The binder covers a surface of strands and loops on the DNA ligase D-like protein of Actinoplanes, a predicted 3'-phosphoesterase. The strands present a hydrophobic patch of leucine and isoleucine, while the loops contribute prolines and charged and polar side chains. The binder, a 74-residue minibinder, meets this surface with its second and third helices.

Target sequence: MRPAFVLHDHRKPRPHFDLRLEEDGVLRSWAVPRGLPTESGKNRLAVAVPDHDLDHLTYTDSDKSIADIGWWEQEDRNDKRFVFTLHGRDGSHRYALIHTDGVNWLLLRTKDQPQQ

Starting binder sequence: MLTDKQLTALIAELLAEYEREHGWRASRDARASLRVAVKQIAAGKDVTRAEVKEMVFNQGRDHHFADKQAAANQ

The predicted pose of the binder on its target:
């Protein structure tokens, strides 16, 4: 079964992104102020936020739009490290979330990428 | 090339500079996360003070705005 993901572009109170991954009947969610990294060797802050209901996958309003949507798959996971591939509108890209402290994670693009 | 101890001290110094300039204080968790993020970028590289400042200020800005986003979220 293909679990869904959505990347929301949320304009208020300031521009940021929300990454949401379907798992166990909910959307595991991170706020990502600068959005998904586009190159390896940089990282971006991801802040874990409460799970959302699945209805949020397609939710939009005047301040929230869908920047990307599709399905995801797990590549590797433990309590500190979560590696996954997003299969979105414009291809497949692999990322890692690394837990640092509290609700803070690092979001990075892995060097090894799926073939497009 | 900076030692790990030197880099840690430099990160703390530069974060304090950001905090003074912007009237914001990073939480304990944000400090820990920012330190890890900057060290991860700098790993295996011979970085200058100016480059570390850019890294720290980018991370600090993101944490600063994340605090504001969390306060205003939904």
């Amino acid at each position: 079964m293909r679990p869904a993901f959505v990347l929301h572009d949320h304009r208020k109170p300031r521009p940021h992104f929300d990454l949401r991954l379907e798992e166990d009947g909910v959307l595991r969610s991170w706020a990502v102020p600068r959005g998904l990294p586009t190159e390896s060797g940089k990282n971006r802050l991801a802040v874990a936020v409460p799970d959302h209901d699945l209805d949020h996958l397609t939710y939009t309003d005047s301040d929230k739009s869908i920047a990307d949507i599709g399905w995801w798959e797990q590549e590797d996971r433990n309590d500190k490290r979560f590696v996954f591939t997003l299969h979105g509108r414009d291809g497949s890209h692999r990322y890692a979330l690394i837990h640092t402290d509290g609700v803070n994670w690092l979001l990075l693009r892995t060097k090894d990428q799926p073939q497009q | 090339m900076l030692t790990d101890k030197q880099l840690t001290a430099l990160i703390a110094e530069l974060l304090a500079e950001y905090e003074r300039e912007h009237g914001w204080r990073a939480s304990r968790d944000a400090r820990a996360s920012l330190r890890v993020a900057v060290k991860q970028i700098a790993a295996g590289k011979d970085v200058t003070r100016a480059e570390v400042k850019e890294m720290v200020f980018n991370q600090g800005r993101d944490h600063h705005f994340a605090d504001k986003q969390a306060a205003a979220n939904q």

All structures, and all the gains, losses and neutral effects described here, are computational estimates rather than measurements. Each variant is made from and compared with the parent, the best design so far, and every mutation is in the binder.

## Variant 1: Q40Y

Q40, on helix 2, hydrogen-bonds to target N43. With Q40Y, engagement with the target is predicted to intensify greatly, and this variant becomes the parent. The tyrosine lies against target I98, L106 and L108 and hydrogen-bonds to R81. The binder also shifts, bringing its I41 against target L106 and its D62 against target R44, while some other contacts lapse. The ring probably helps by covering a hydrophobic patch that glutamine leaves unused.

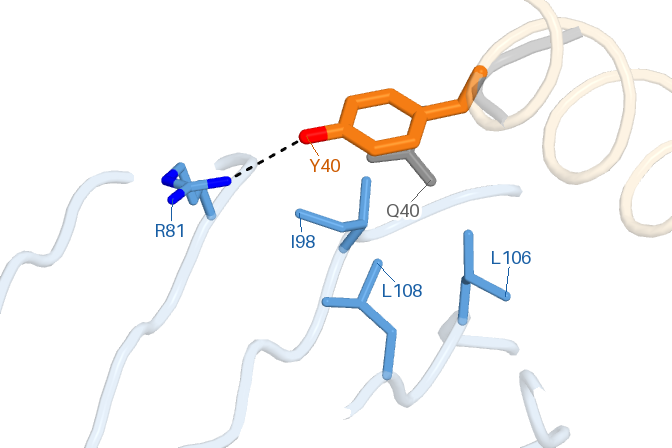
Q40Y, with the old binder laid onto the new pose, shows the old side chain in gray, the new one in orange and target R81, I98, L106 and L108 in blue. Only one of the repeated predictions is pictured each time, with dashes for its possible hydrogen bonds; the text follows the consensus of the predictions, so the two can differ.

## Variant 2: A32N

A32, on helix 2, rests against target D101. The predicted call for A32N is no real change in binding, so the parent stays. Asparagine touches the same loop residue, apparently adding little to what alanine provides.

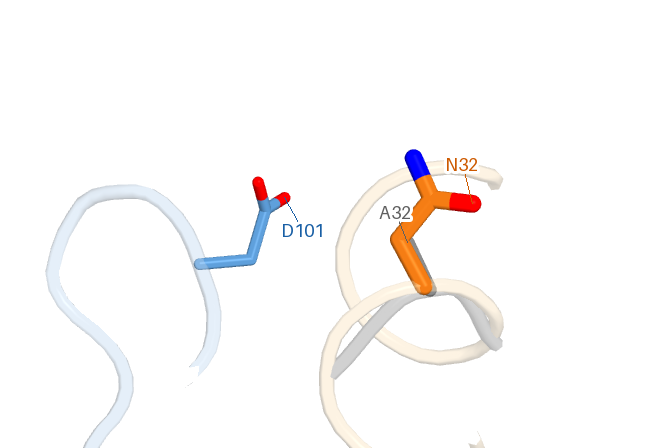
A32N beside target D101.

## Variant 3: D29R

D29, on helix 2, sits near the like charge of target D101. Should the binder carry D29R, its affinity is expected to hold steady, and the parent is kept. Arginine removes the charge mismatch but only grazes target D101 and N104, perhaps too loosely to matter.

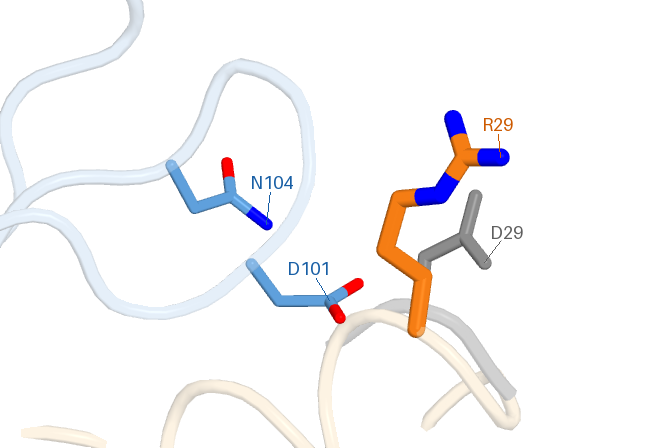
D29R with target D101 and N104.

## Variant 4: D62I

D62, on helix 3, nestles against target R34, R44 and L45 and hydrogen-bonds to the L45 backbone. From what the model says, D62I greatly diminishes binding, and it is dropped. The variant has no reliable placement on the target. A likely reason is that isoleucine can neither make the hydrogen bond nor complement the nearby arginines.

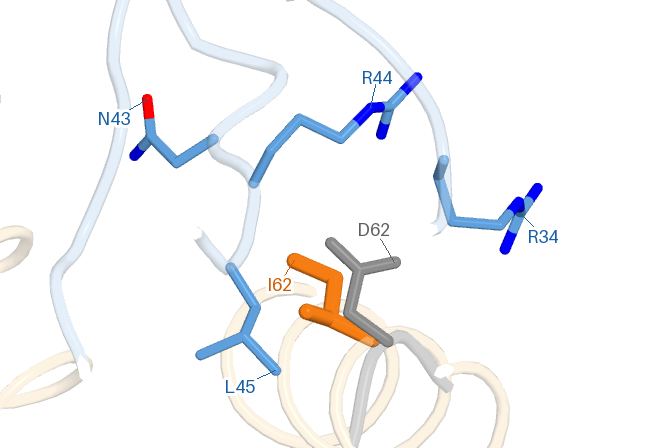
D62I laid onto the parent's pose, with target R34, N43, R44 and L45.

## Variant 5: D62N, A72V and N73K

Along helix 3, D62 bonds to the backbone of target L45, A72 touches target P13 and R14, and N73 touches P13. The computed verdict on D62N, A72V and N73K together is a large loss, and the parent stays. N62 bonds instead to target R34 and the N43 backbone. V72 scarcely reaches target P13, K73 still touches it, and binder Q69 loses its bond to target H16. Removing a negative charge beside arginines may be costly, but the three effects cannot be separated.

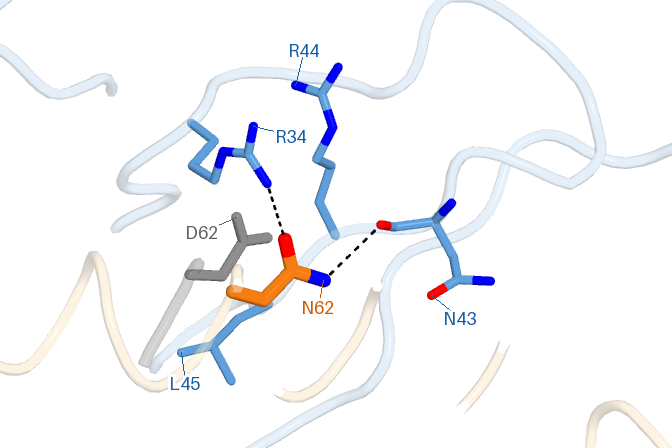
D62N among target R34, N43, R44 and L45.

## Variant 6: V36I, H63F and N73E

V36 on helix 2 contacts target T100, while H63 and N73 on helix 3 contact target L45 and P13, respectively. With V36I, H63F and N73E, predicted engagement fades, and none is retained. Each new residue keeps its partner, and F63 also reaches target N104. Binder S33 switches its hydrogen bond from target T100 to N104, which might contribute, though no single mutation can be blamed.

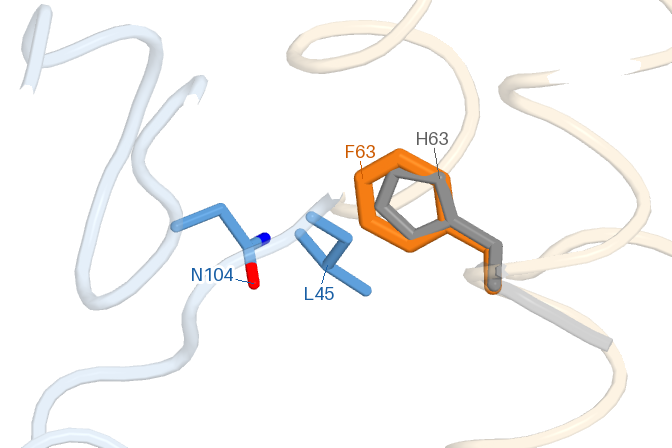
H63F with target L45 and N104.

## Variant 7: F65E

F65, on helix 3, leans on target R34. The prediction for F65E is enhanced binding, making it the new parent. Glutamate forms a salt bridge with target R14 and touches P33. Binder N58 gains a hydrogen bond to target R34, and binder Q69 trades its bond to target H16 for one to the P15 backbone. An acid plausibly suits these arginine-bearing loops better than an aromatic ring does.

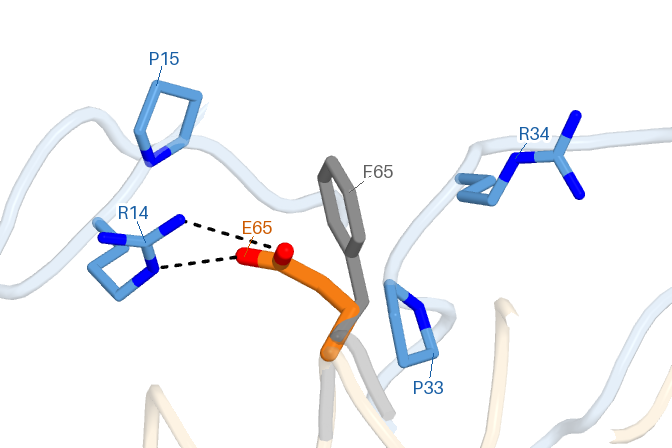
F65E with target R14, P15, P33 and R34.

## Variant 8: D29R, A32N and Q59L

Binder D29 and A32 lie by target D101, while Q59 on helix 3 only brushes target N43, R44, L45 and L106. Should the binder carry D29R, A32N and Q59L, its affinity is predicted to rise, and all three pass into the parent. R29 and N32 both contact target D101, N32 with a hydrogen bond, and L59 settles against target R44. D29R and A32N are each neutral in an earlier parent, so the gain may come from the leucine or from the combination; Q59L is never tested alone.

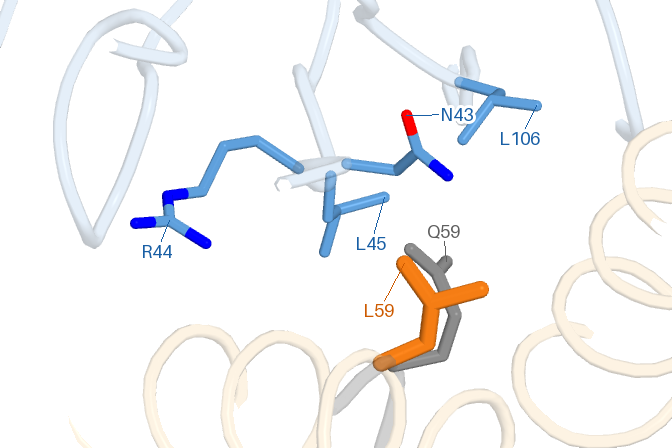
Q59L with target N43, R44, L45 and L106.

## Variant 9: R28K, A43K and Q69L

Binder R28 on helix 2 and A43 in a loop make no lasting target contact. Q69 on helix 3 touches target R14 and H16 and bonds to the P15 backbone. According to the model, R28K, A43K and Q69L together have little effect on binding, so the parent stays. Neither lysine engages the target, and L69 lies against target P13 and H16. Its nonpolar contact may offset the lost hydrogen bond.

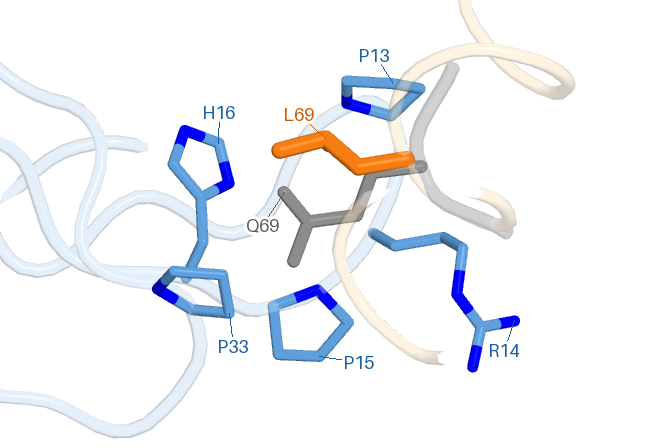
Q69L with target P13, R14, P15, H16 and P33.

## Variant 10: I41Q

I41, on helix 2, rests on target N43 and L106. The computed verdict on I41Q is neutral, and it is not carried forward. Glutamine keeps both partners and adds a hydrogen bond to N43. Elsewhere, binder R29 forms a salt bridge with target D101, and binder L59 reaches target L106. The contacts do not explain why these additions bring no benefit.

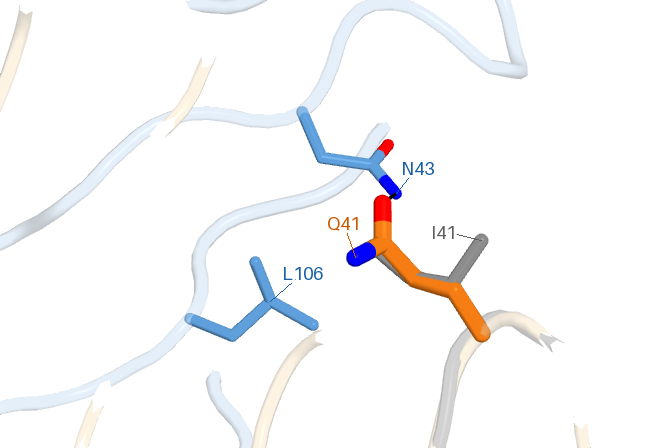
I41Q beside target N43 and L106.

## Variant 11: S33H, L59Y and Q69V

S33, on helix 2, hydrogen-bonds to target T100 and touches N104. Binder L59 meets target R44, and Q69 meets target R14, P15 and H16. With S33H, L59Y and Q69V, modelled engagement fades sharply, and the set is dropped. H33 bonds to the backbone of target W105 instead of to T100, Y59 bonds to target N43, and V69 touches only target P13. Binder R29, I41 and D62 lose their packing against target D101, N43 and R34, respectively. The bulkier residues may unsettle the fit, although their individual roles are unresolved.

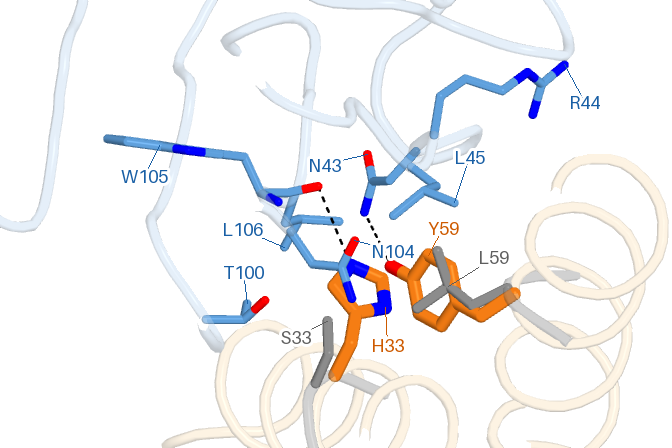
S33H and L59Y with target N43, R44, L45, T100, N104, W105 and L106.

## Variant 12: R61E

R61, on helix 3, places a positive charge near target R34. The predicted call for R61E is essentially unchanged binding, and the parent keeps its arginine. Glutamate does form a salt bridge with R34. Water competes for charged groups, which may be why this pairing yields so little.

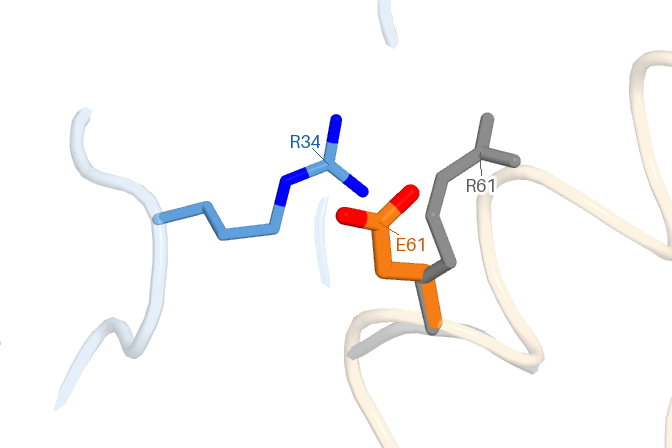
R61E beside target R34.

## Variant 13: D62W

In the current parent, D62 forms a salt bridge with target R34, touches R44 and L45, and bonds to the L45 backbone. Should the binder carry D62W, its affinity is expected to fall steeply, so aspartate stays. No dependable bound arrangement emerges. The large, uncharged indole is probably a poor match for a site that accommodates a small carboxylate.

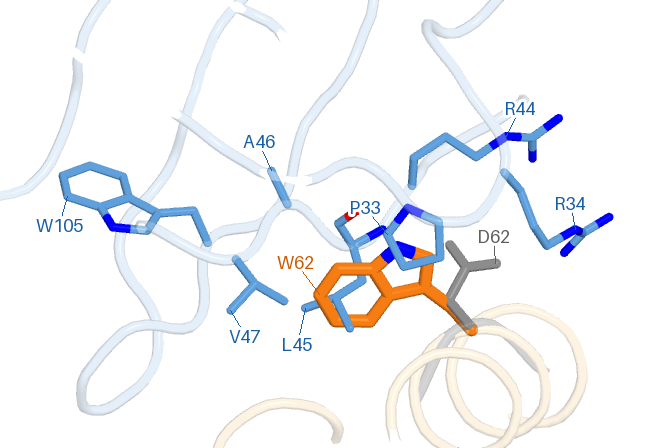
D62W laid onto the parent's pose, with target P33, R34, R44, L45, A46, V47 and W105.

## Variant 14: D62P

D62P replaces the same helix 3 aspartate, with its links to target R34 and the L45 backbone. From what the model says, the mutation greatly diminishes binding, and it is not kept. The binder's position is again uncertain. Proline, like isoleucine and tryptophan, lacks the carboxylate, which is the likely common cause, and it may also distort the helix.

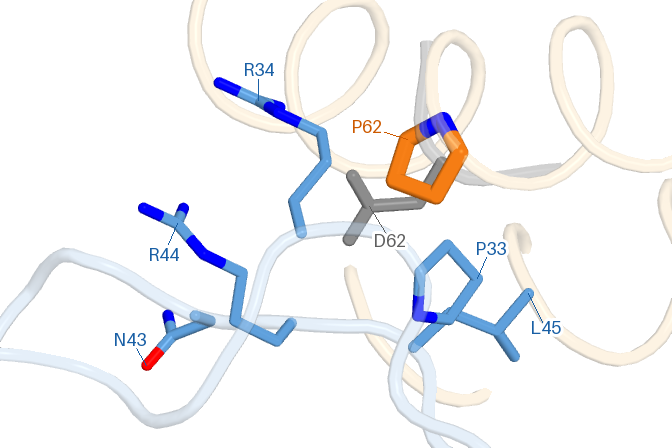
D62P laid onto the parent's pose, with target P33, R34, N43, R44 and L45.

## Variant 15: S33N

Binder S33 bonds to target T100 and sits against N104. The predicted verdict on S33N is a large loss, leaving the parent in place. Asparagine preserves those interactions, but binder R29 and N32 no longer fit closely against target D101. The S33H-containing variant also loses the R29 contact, suggesting that a larger residue here pushes this end of helix 2 away from the target loop.

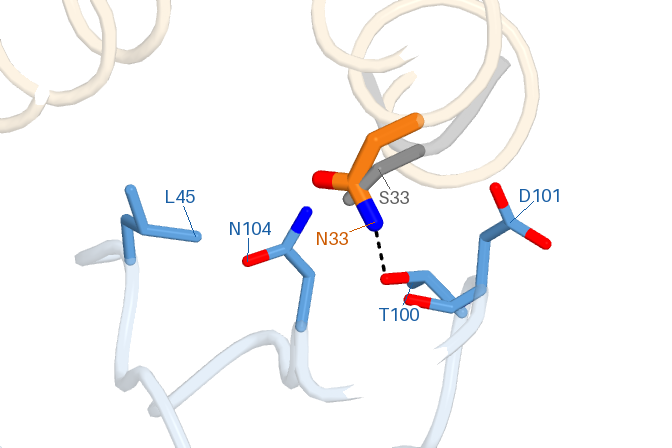
S33N with target L45, T100, D101 and N104.

## Variant 16: V36Y, N58L and L59F

Binder V36 touches target T100, and L59 touches target R44. N58, on helix 3, hydrogen-bonds to target R34, R44 and the N43 backbone. With V36Y, N58L and L59F, engagement is predicted to weaken greatly, and the parent stands. The variant cannot be placed with confidence. Leucine cannot reproduce asparagine's side-chain bonds and the aromatic rings may crowd the interface, but neither explanation is isolated.

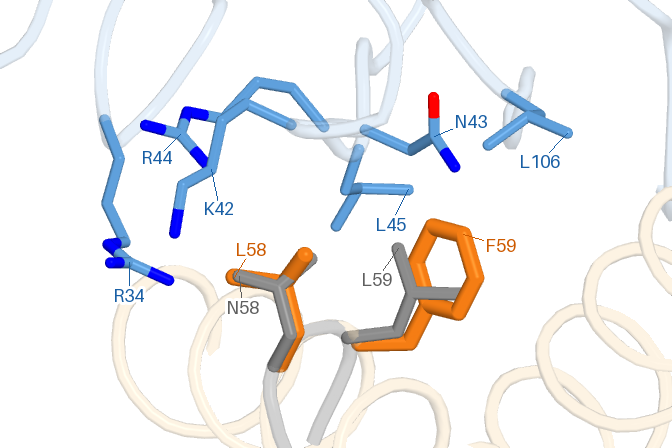
N58L and L59F laid onto the parent's pose, with target R34, K42, N43, R44, L45 and L106.

## What the target wants

The best design is variant 8, which carries D29R, A32N, Q40Y, Q59L and F65E. It is predicted to be far better than the start, and its interface is modelled with confidence.

Final binder sequence: MLTDKQLTALIAELLAEYEREHGWRASRRARNSLRVAVKYIAAGKDVTRAEVKEMVFNLGRDHHEADKQAAANQ

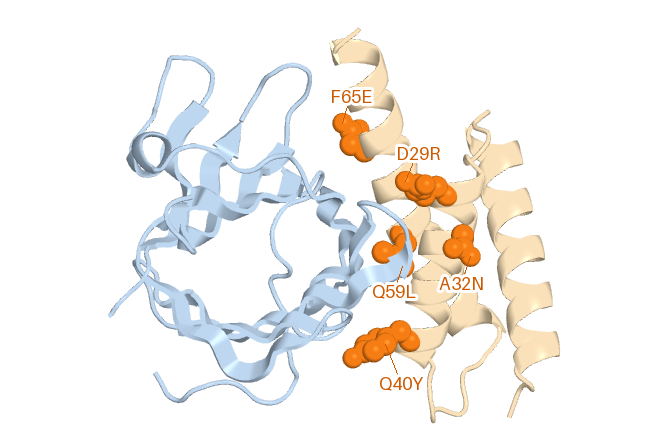
The whole final complex, with the target pale blue, the binder pale orange and the side chains that differ from the start as orange spheres.

On binder helix 2, the predictions favor tyrosine at position 40 to cover target I98, L106 and L108, and a small hydrogen-bonding serine at 33 facing target T100. On helix 3, they favor aspartate at 62, by target R34 and the L45 backbone, and glutamate at 65, paired with target R14. Binder R29, N32 and L59 are favored as a set. The hydrogen bonds of binder N58 also appear worth keeping, though that position is never changed alone.

The predictions tolerate glutamine at binder position 41, glutamate at 61 and, in combination, leucine at 69. They disfavor hydrophobic residues or proline at 62 and enlargement at 33. Aromatic residues at 36, 59 and 63 occur only in losing combinations, so the case against them is less certain. An extra hydrogen bond or salt bridge does not by itself ensure a predicted gain, as its value depends on where it sits and how the neighboring residues fit.